The Rieske domain-containing protein from Sphingobacterium sp. JB170 poses a problem of mixed chemistry. One face combines arginines and exposed backbone, which are costly to strip of water, with prolines and a tail rich in aromatic rings. A binder has to cover the nonpolar parts while leaving the polar groups satisfied.

Target sequence: MEDRMTGDKLVWHPIGALPKEGEIRKVKIDGRTICIVEQGNQLYATGARCPHAGADLSQGWCDRGKLVCPVHRHHFDLESGRGDPGQGNFIPVFPIQTIEGKMCVGMKVPWWKRIF

The starting design, a minibinder of 64 residues in four helices: DLDFLDDMTPNEIGDEIYLRMENEPYAMEIYLRYVRRNRRRRGLTEEEIKEIFKEIYREIMARQ

Folding the sequences together gives this model.
């Protein structure tokens, strides 16, 4: 039985194929299109849309721990999702864990179902 | 400028709203106003929820 949490807790989903070093892999998991990125022997998961103009972040690159949007060069910290000073924006980030030998991404239960 | 919201799912827009509520106090205020405005609507479709979320997100971004 897989351990599940409700409310504000996370549900863990297998990622599948992992990116190679330097690759930004775009995948769809739990109704979300996200980027999976390997940098510095660590995996990161972020939202795939730049909040500035909706650009596809998987078409960008990484620069010293930041995901860089290809259109206006907005930078987002891979750990926190926070934009550089002056940007005033954020992208979602999602935790990654190994669960039962598989790399998994944690995502909140669809919280909108509880409110409406 | 926010036309890309049409290509997002409710889960994706919800993540964006939640992130702003964690970081911007006015975002929580806006979210709660919409919850109150819609409190008598139950059984909403995914598309109806998405439209509400797009309104919330647009209002949050207009305050920045």

All structures and outcomes here are computed, and no experiment backs them. Substitutions are always in the binder, and each round is compared with the current lead, the best design up to that point.

## Round 1: Y57F

The binder's Y57, in helix 4, only grazes target P51. With its hydroxyl removed, computed binding goes up, and the variant becomes the lead. F57 makes no steady target contact, while binder M21 takes over from F53 against target W111. The benefit may come indirectly, through helix packing.

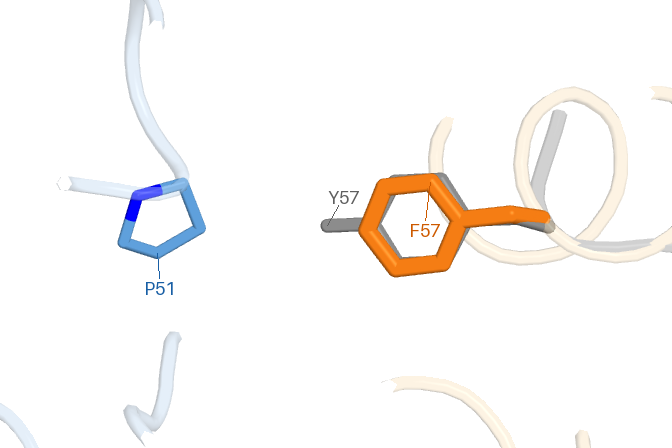
Y57F near target P51, with the old side chain in gray, the new one in orange and target residues in blue. In every panel, a dashed line is a polar contact in that particular model; the text counts only contacts that most of the models share.

## Round 2: N11L+E22K+N38L

In helix 2, N11 hydrogen-bonds to the target's D30 backbone and W112 and rests on its R32, while E22 has no steady partner. N38, in helix 3, meets target F116. Computed binding goes down sharply, and the lead stands. L11 lies against target R32, P110 and W112, K22 finds no partner, and L38 stays on F116. Leucine may fit poorly in a partly polar spot, but no substitution can be singled out.

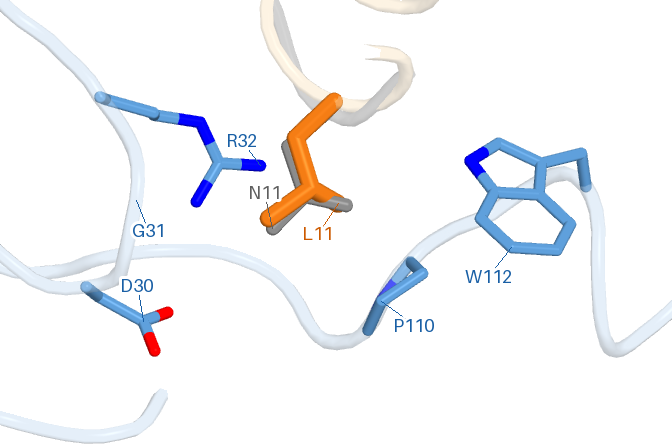
N11L with target D30, R32, P110 and W112.

## Round 3: F4Y+P10V

F4, in helix 1, covers target R49, P51, A53 and G54; P10, early in helix 2, touches target W112. The pair is carried forward, since computed binding goes up. Both residues keep their partners, and Y4 adds a hydrogen bond to the P51 backbone. Pairing a backbone group without giving up ring packing could help, though the two effects are not separated.

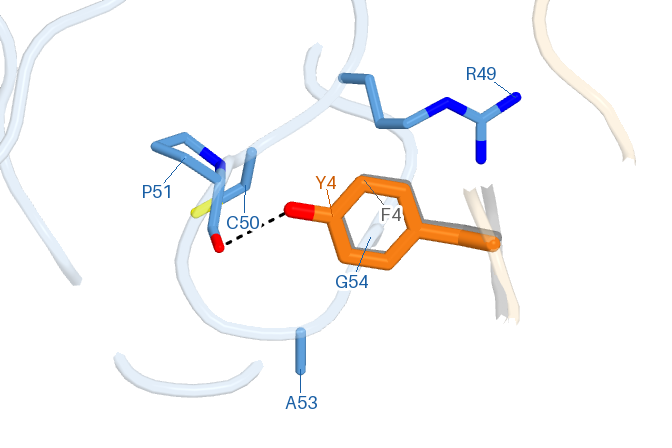
F4Y with target R49, P51, A53 and G54.

## Round 4: N11V

Here N11, which bonds to the target's D30 backbone and leans on R32, is replaced alone. Computed binding goes far down, with no reliable bound arrangement, so N11 stays. Valine cannot supply the side-chain hydrogen bond, and its branching close to the backbone may crowd the site or strain the helix.

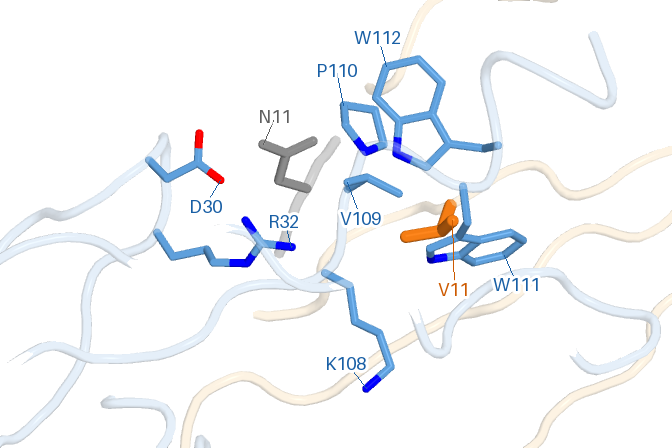
N11V laid onto the earlier design's pose, near target D30, R32, P110 and W112.

## Round 5: M8E+N38W+L44H

M8, in a binder loop, lies on target R49, while N38 and the loop residue L44 touch target F116. The set is dropped: computed binding goes down steeply, and no convincing complex forms. Glutamate beside arginine looks attractive on paper, but it sacrifices methionine's nonpolar surface. Added bulk or polarity around F116 could equally be responsible.

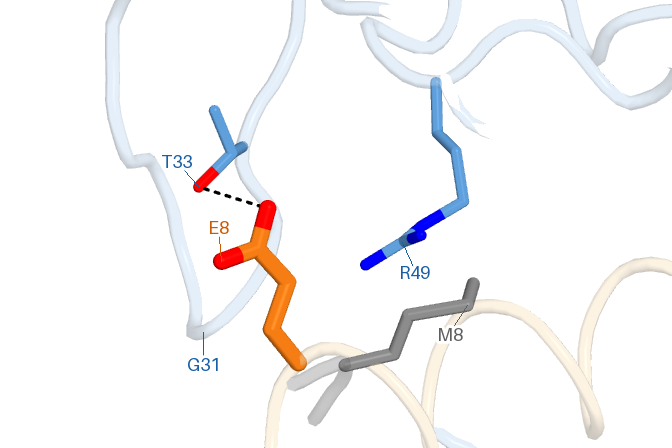
M8E with target G31, T33 and R49.

## Round 6: D15F

From the middle of helix 2, D15 forms a salt bridge with target R32 and touches P92 and F94. Phenylalanine sends computed binding far down and leaves the docking uncertain, so the lead keeps D15. Despite its nonpolar neighbours, this position probably needs a compact countercharge for the arginine.

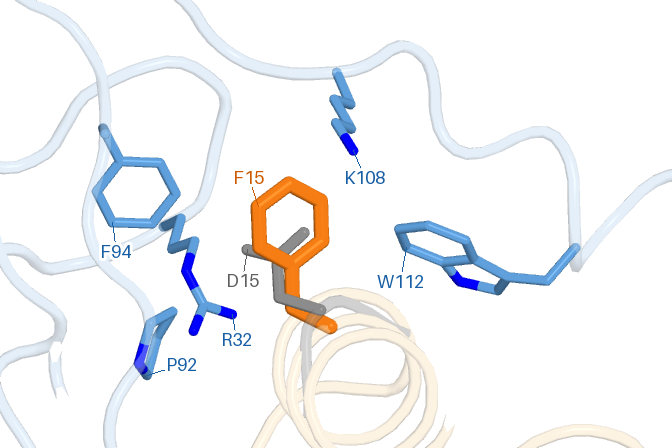
D15F with target R32, P92 and F94.

## Round 7: V10Y

The binder's V10 rests on target W112. With tyrosine there, computed binding goes down, and valine is retained. Y10 still meets W112 and also packs against and hydrogen-bonds to target K113. These contacts do not explain the decline; perhaps holding a flexible lysine in place costs more than it returns.

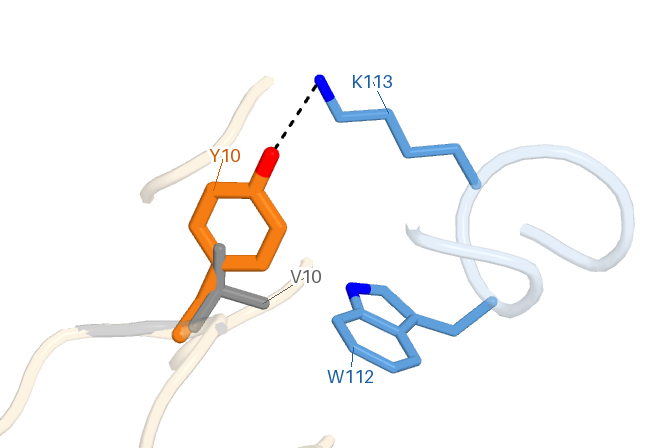
V10Y with target W112 and K113.

## Round 8: F53L

F53, in helix 4, contacts target W111 and W112. Computed binding goes up with leucine, giving a new lead. L53 touches only W112, but binder I17 now reaches W111 and binder E12 forms a salt bridge with target R49. The smaller side chain plausibly lets the helices settle better around the tryptophans.

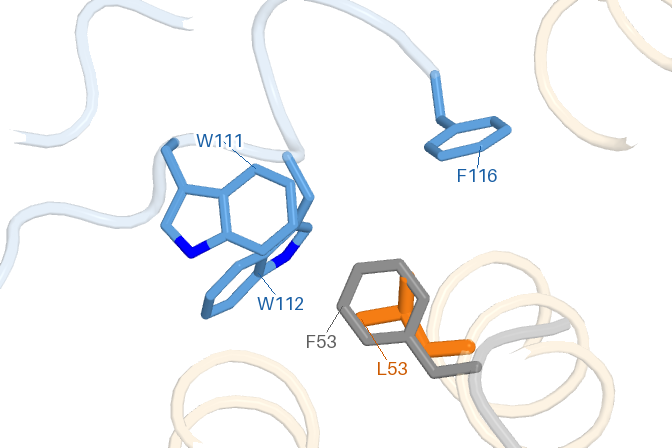
F53L with target W111, W112 and F116.

## Round 9: Y18G+R20I+E22Y

All three positions lie in helix 2. Y18 contacts target M1, G7, K108 and W111 and hydrogen-bonds to target D8; R20 bonds to the target's F90 backbone; E22 brushes target M1. A large drop in computed binding leaves the lead in place. G18 scarcely reaches W111, and neither I20 nor Y22 has a steady partner. Lost packing, the lost backbone bond and glycine's weak helix preference may all contribute.

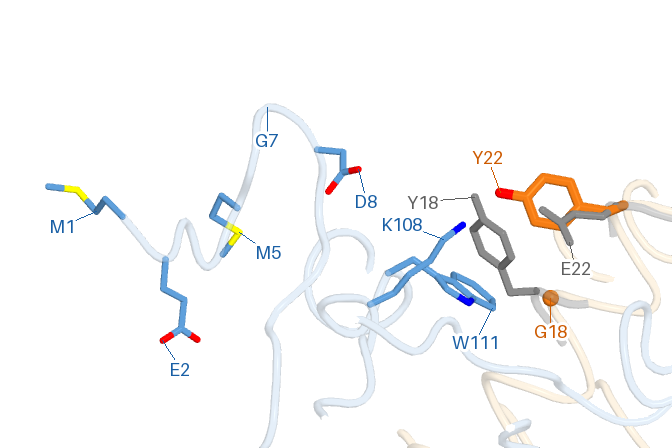
Y18G and E22Y with target M1, G7, D8, K108 and W111.

## Round 10: R20L+Y31F+N38H

R20 bonds to the target's F90 backbone. In helix 3, Y31 meets target W111 and F116, and N38 also meets F116. Computed binding holds about level, and none of the three is adopted. L20 loses steady contact, H38 stays on F116, and F31 adds target M5 and I115. Broader nonpolar packing may offset the missing bond.

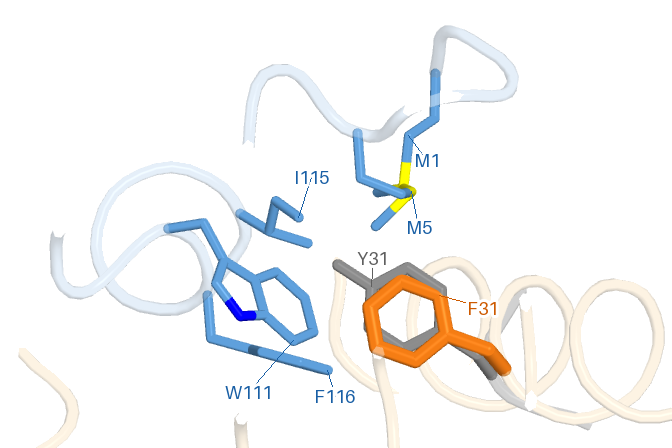
Y31F with target M5, W111, I115 and F116.

## Round 11: E16Y+N23A+Y31F

In helix 2, E16 touches target P92, and N23 hydrogen-bonds to target R82 while resting on F90. Y31 sits against target W111 and F116. The lead is unchanged, as computed binding barely moves. Y16 bonds to the target's R49 backbone and covers P51, I91 and P92, and F31 adds I115. However, A23 gives up the R82 bond, and the binder's E12 salt bridge and R20 backbone bond disappear, so gains and losses may cancel.

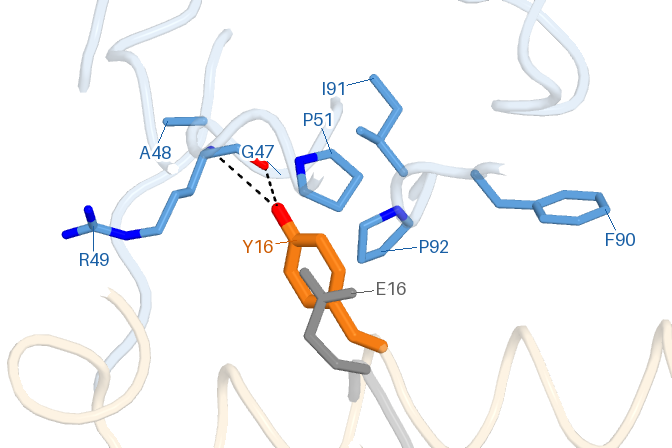
E16Y with target R49, P51, I91 and P92.

## Round 12: E16Y+L19S+Y31F

The substitutions at E16, beside target P92, and Y31, beside target W111 and F116, now accompany one at L19, which covers target F90, I91 and P92 from helix 2. Computed binding goes up, and all three enter the lead. Y16 and F31 behave much as before, S19 touches only P92, and binder R20 bonds to the target's G88 backbone. The contrast with round 11 suggests that keeping N23, shrinking residue 19 beside the new tyrosine, or both, makes the difference.

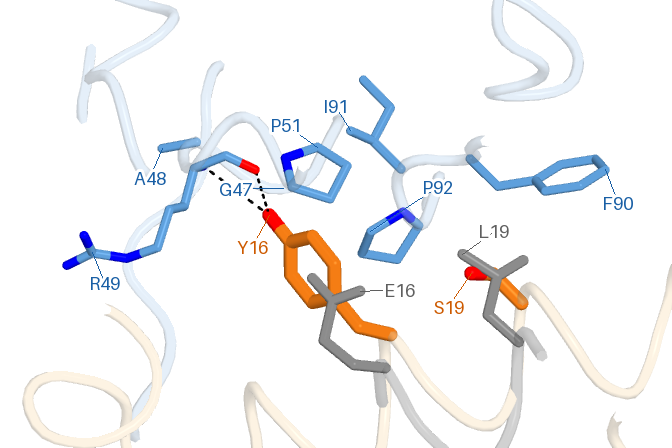
E16Y and L19S with target R49, P51, F90, I91 and P92.

## Round 13: M8D+Y18I+Q64L

M8 lies on target R49, Y18 on target K108 and W111, and the terminal Q64 hydrogen-bonds to the target's G88 backbone. Computed binding goes down heavily, no trustworthy placement emerges, and the variant is discarded. An acid at position 8 again accompanies a collapse, although a branched isoleucine in the helix or the loss of glutamine's amide could also account for it.

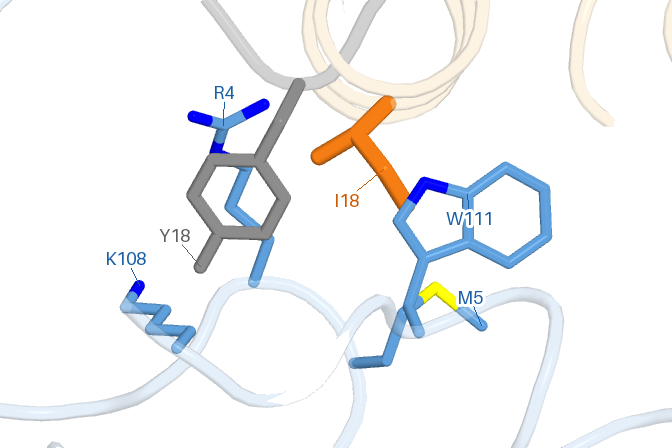
Y18I with target R4, M5, K108 and W111.

## Round 14: N11V+D15Q+M21D

Along helix 2, N11 bonds to the target's D30 backbone and touches R32 and W112, D15 pairs with R32, and M21 rests on target W111. Down goes computed binding, by a wide margin and without a credible complex; the lead survives. N11V did comparable harm alone, so little can be concluded about neutralizing D15 or putting a charge beside W111.

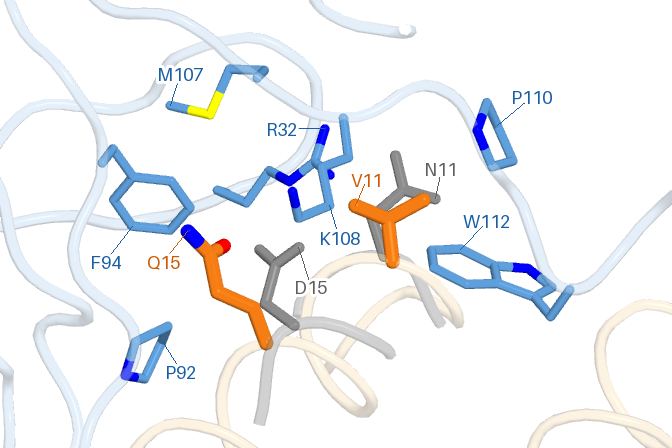
D15Q and N11V laid onto the earlier design's pose, near target R32, P92, F94 and W112.

## Round 15: V10P

V10, against target W112, reverts to the starting proline. Computed binding is essentially unchanged, and the lead keeps valine. P10 also touches W112, so either compact residue seems adequate near the start of a helix. This hints that F4Y supplied the gain in round 3, though the surrounding sequence has since changed.

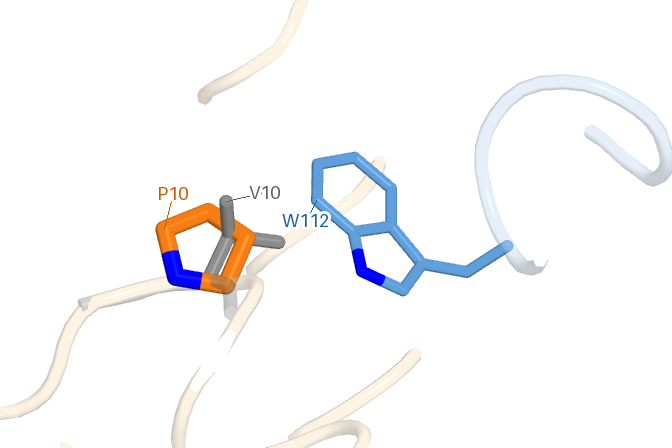
V10P with target W112.

## Round 16: Y4W

Y4 covers target R49, P51, A53 and G54 and bonds to the P51 backbone. Tryptophan leaves computed binding about where it was, and Y4 remains. W4 covers the same patch without the hydrogen bond, so that bond appears replaceable, perhaps by a larger ring surface.

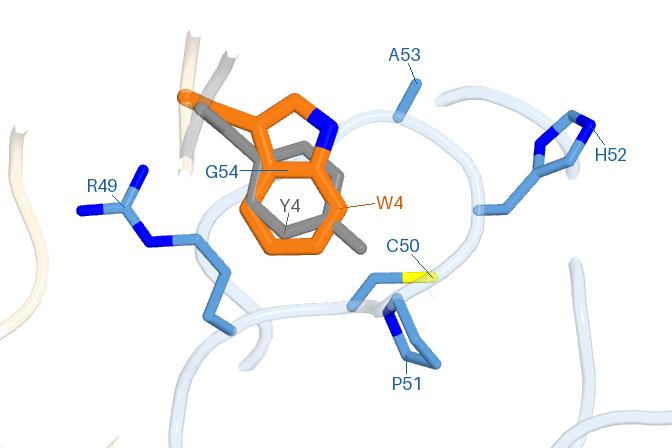
Y4W with target R49, P51, A53 and G54.

## Round 17: N11A+I52V+I56L

N11 bonds to the target's D30 backbone and touches R32 and W112. In helix 4, I52 contacts target F116 and I56 just skims it. No clear change in computed binding follows, and the set is not kept. A11 retains R32 and W112, V52 retains F116, and L56 has no steady contact. Since alanine also lacks the D30 bond, valine's trouble at position 11 more likely comes from shape.

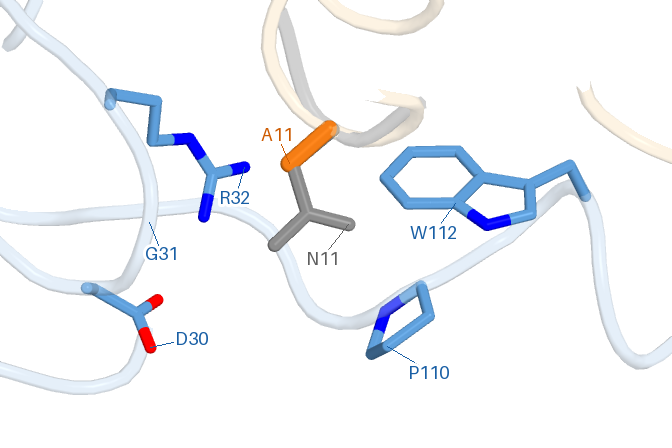
N11A with target D30, R32 and W112.

## Round 18: Y18L+S19V+R20H

In helix 2, Y18 meets target K108 and W111, S19 touches target P92, and R20 lies on target F90 while bonding to the G88 backbone. Computed binding goes up, and the trio joins the lead. L18 keeps tyrosine's partners, V19 covers F90, I91 and P92, and H20 contacts N89 and F90 and bonds to the F90 backbone. Binder E22 gains a salt bridge to K108, while N11 loses its D30 bond. Closer packing and the new charge pair are plausible causes, with the credit undivided.

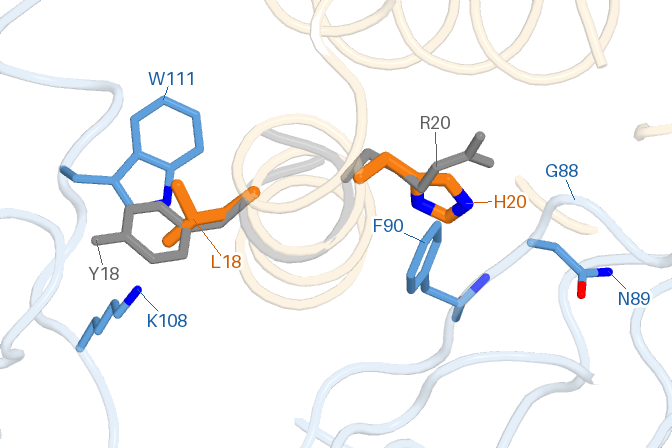
Y18L and R20H with target G88, N89, F90, K108 and W111.

## The resulting design and its site

The best design overall comes from round 18: DLDYLDDMTVNEIGDYILVHMENEPYAMEIFLRYVRRNRRRRGLTEEEIKEILKEIFREIMARQ

It carries F4Y+P10V+E16Y+Y18L+L19V+R20H+Y31F+F53L+Y57F. Its computed binding is far above that of the start, and its interface is predicted with confidence.

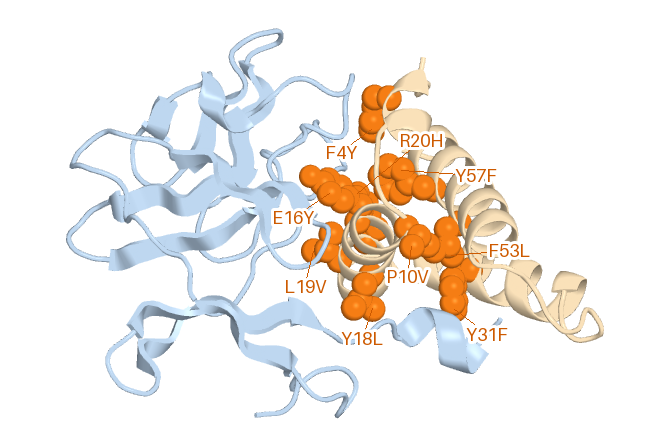
The final complex, with the target in pale blue, the binder in pale orange and side chains that differ from the start as orange spheres.

The predictions favor a binder whose helix 2 carries the centre of the interface. Position 15 wants a compact acid facing target R32, and position 11 a small residue such as asparagine or alanine. Y16 and a modest side chain at 19 cover the target's I91 and P92, with H20 and N23 supplying hydrogen bonds at F90 and R82, and E22 pairing with K108. At position 4, tyrosine or tryptophan suits the patch around target P51, while M8 lies along R49.

The target's aromatic tail, from W111 to F116, is best met in these models by mostly nonpolar side chains: valine or proline at 10, L18, M21, F31, V35, L44, I49 and L53. Phenylalanine is preferred to tyrosine at 57.

The clearest things to avoid are valine at 11, phenylalanine at 15 and tyrosine at 10. Acids at 8, and glycine or isoleucine at 18, are suspect but were tried only in combination. Throughout, the predictions favor side chains that fit their space and spare the key charge pair over those that merely add contacts.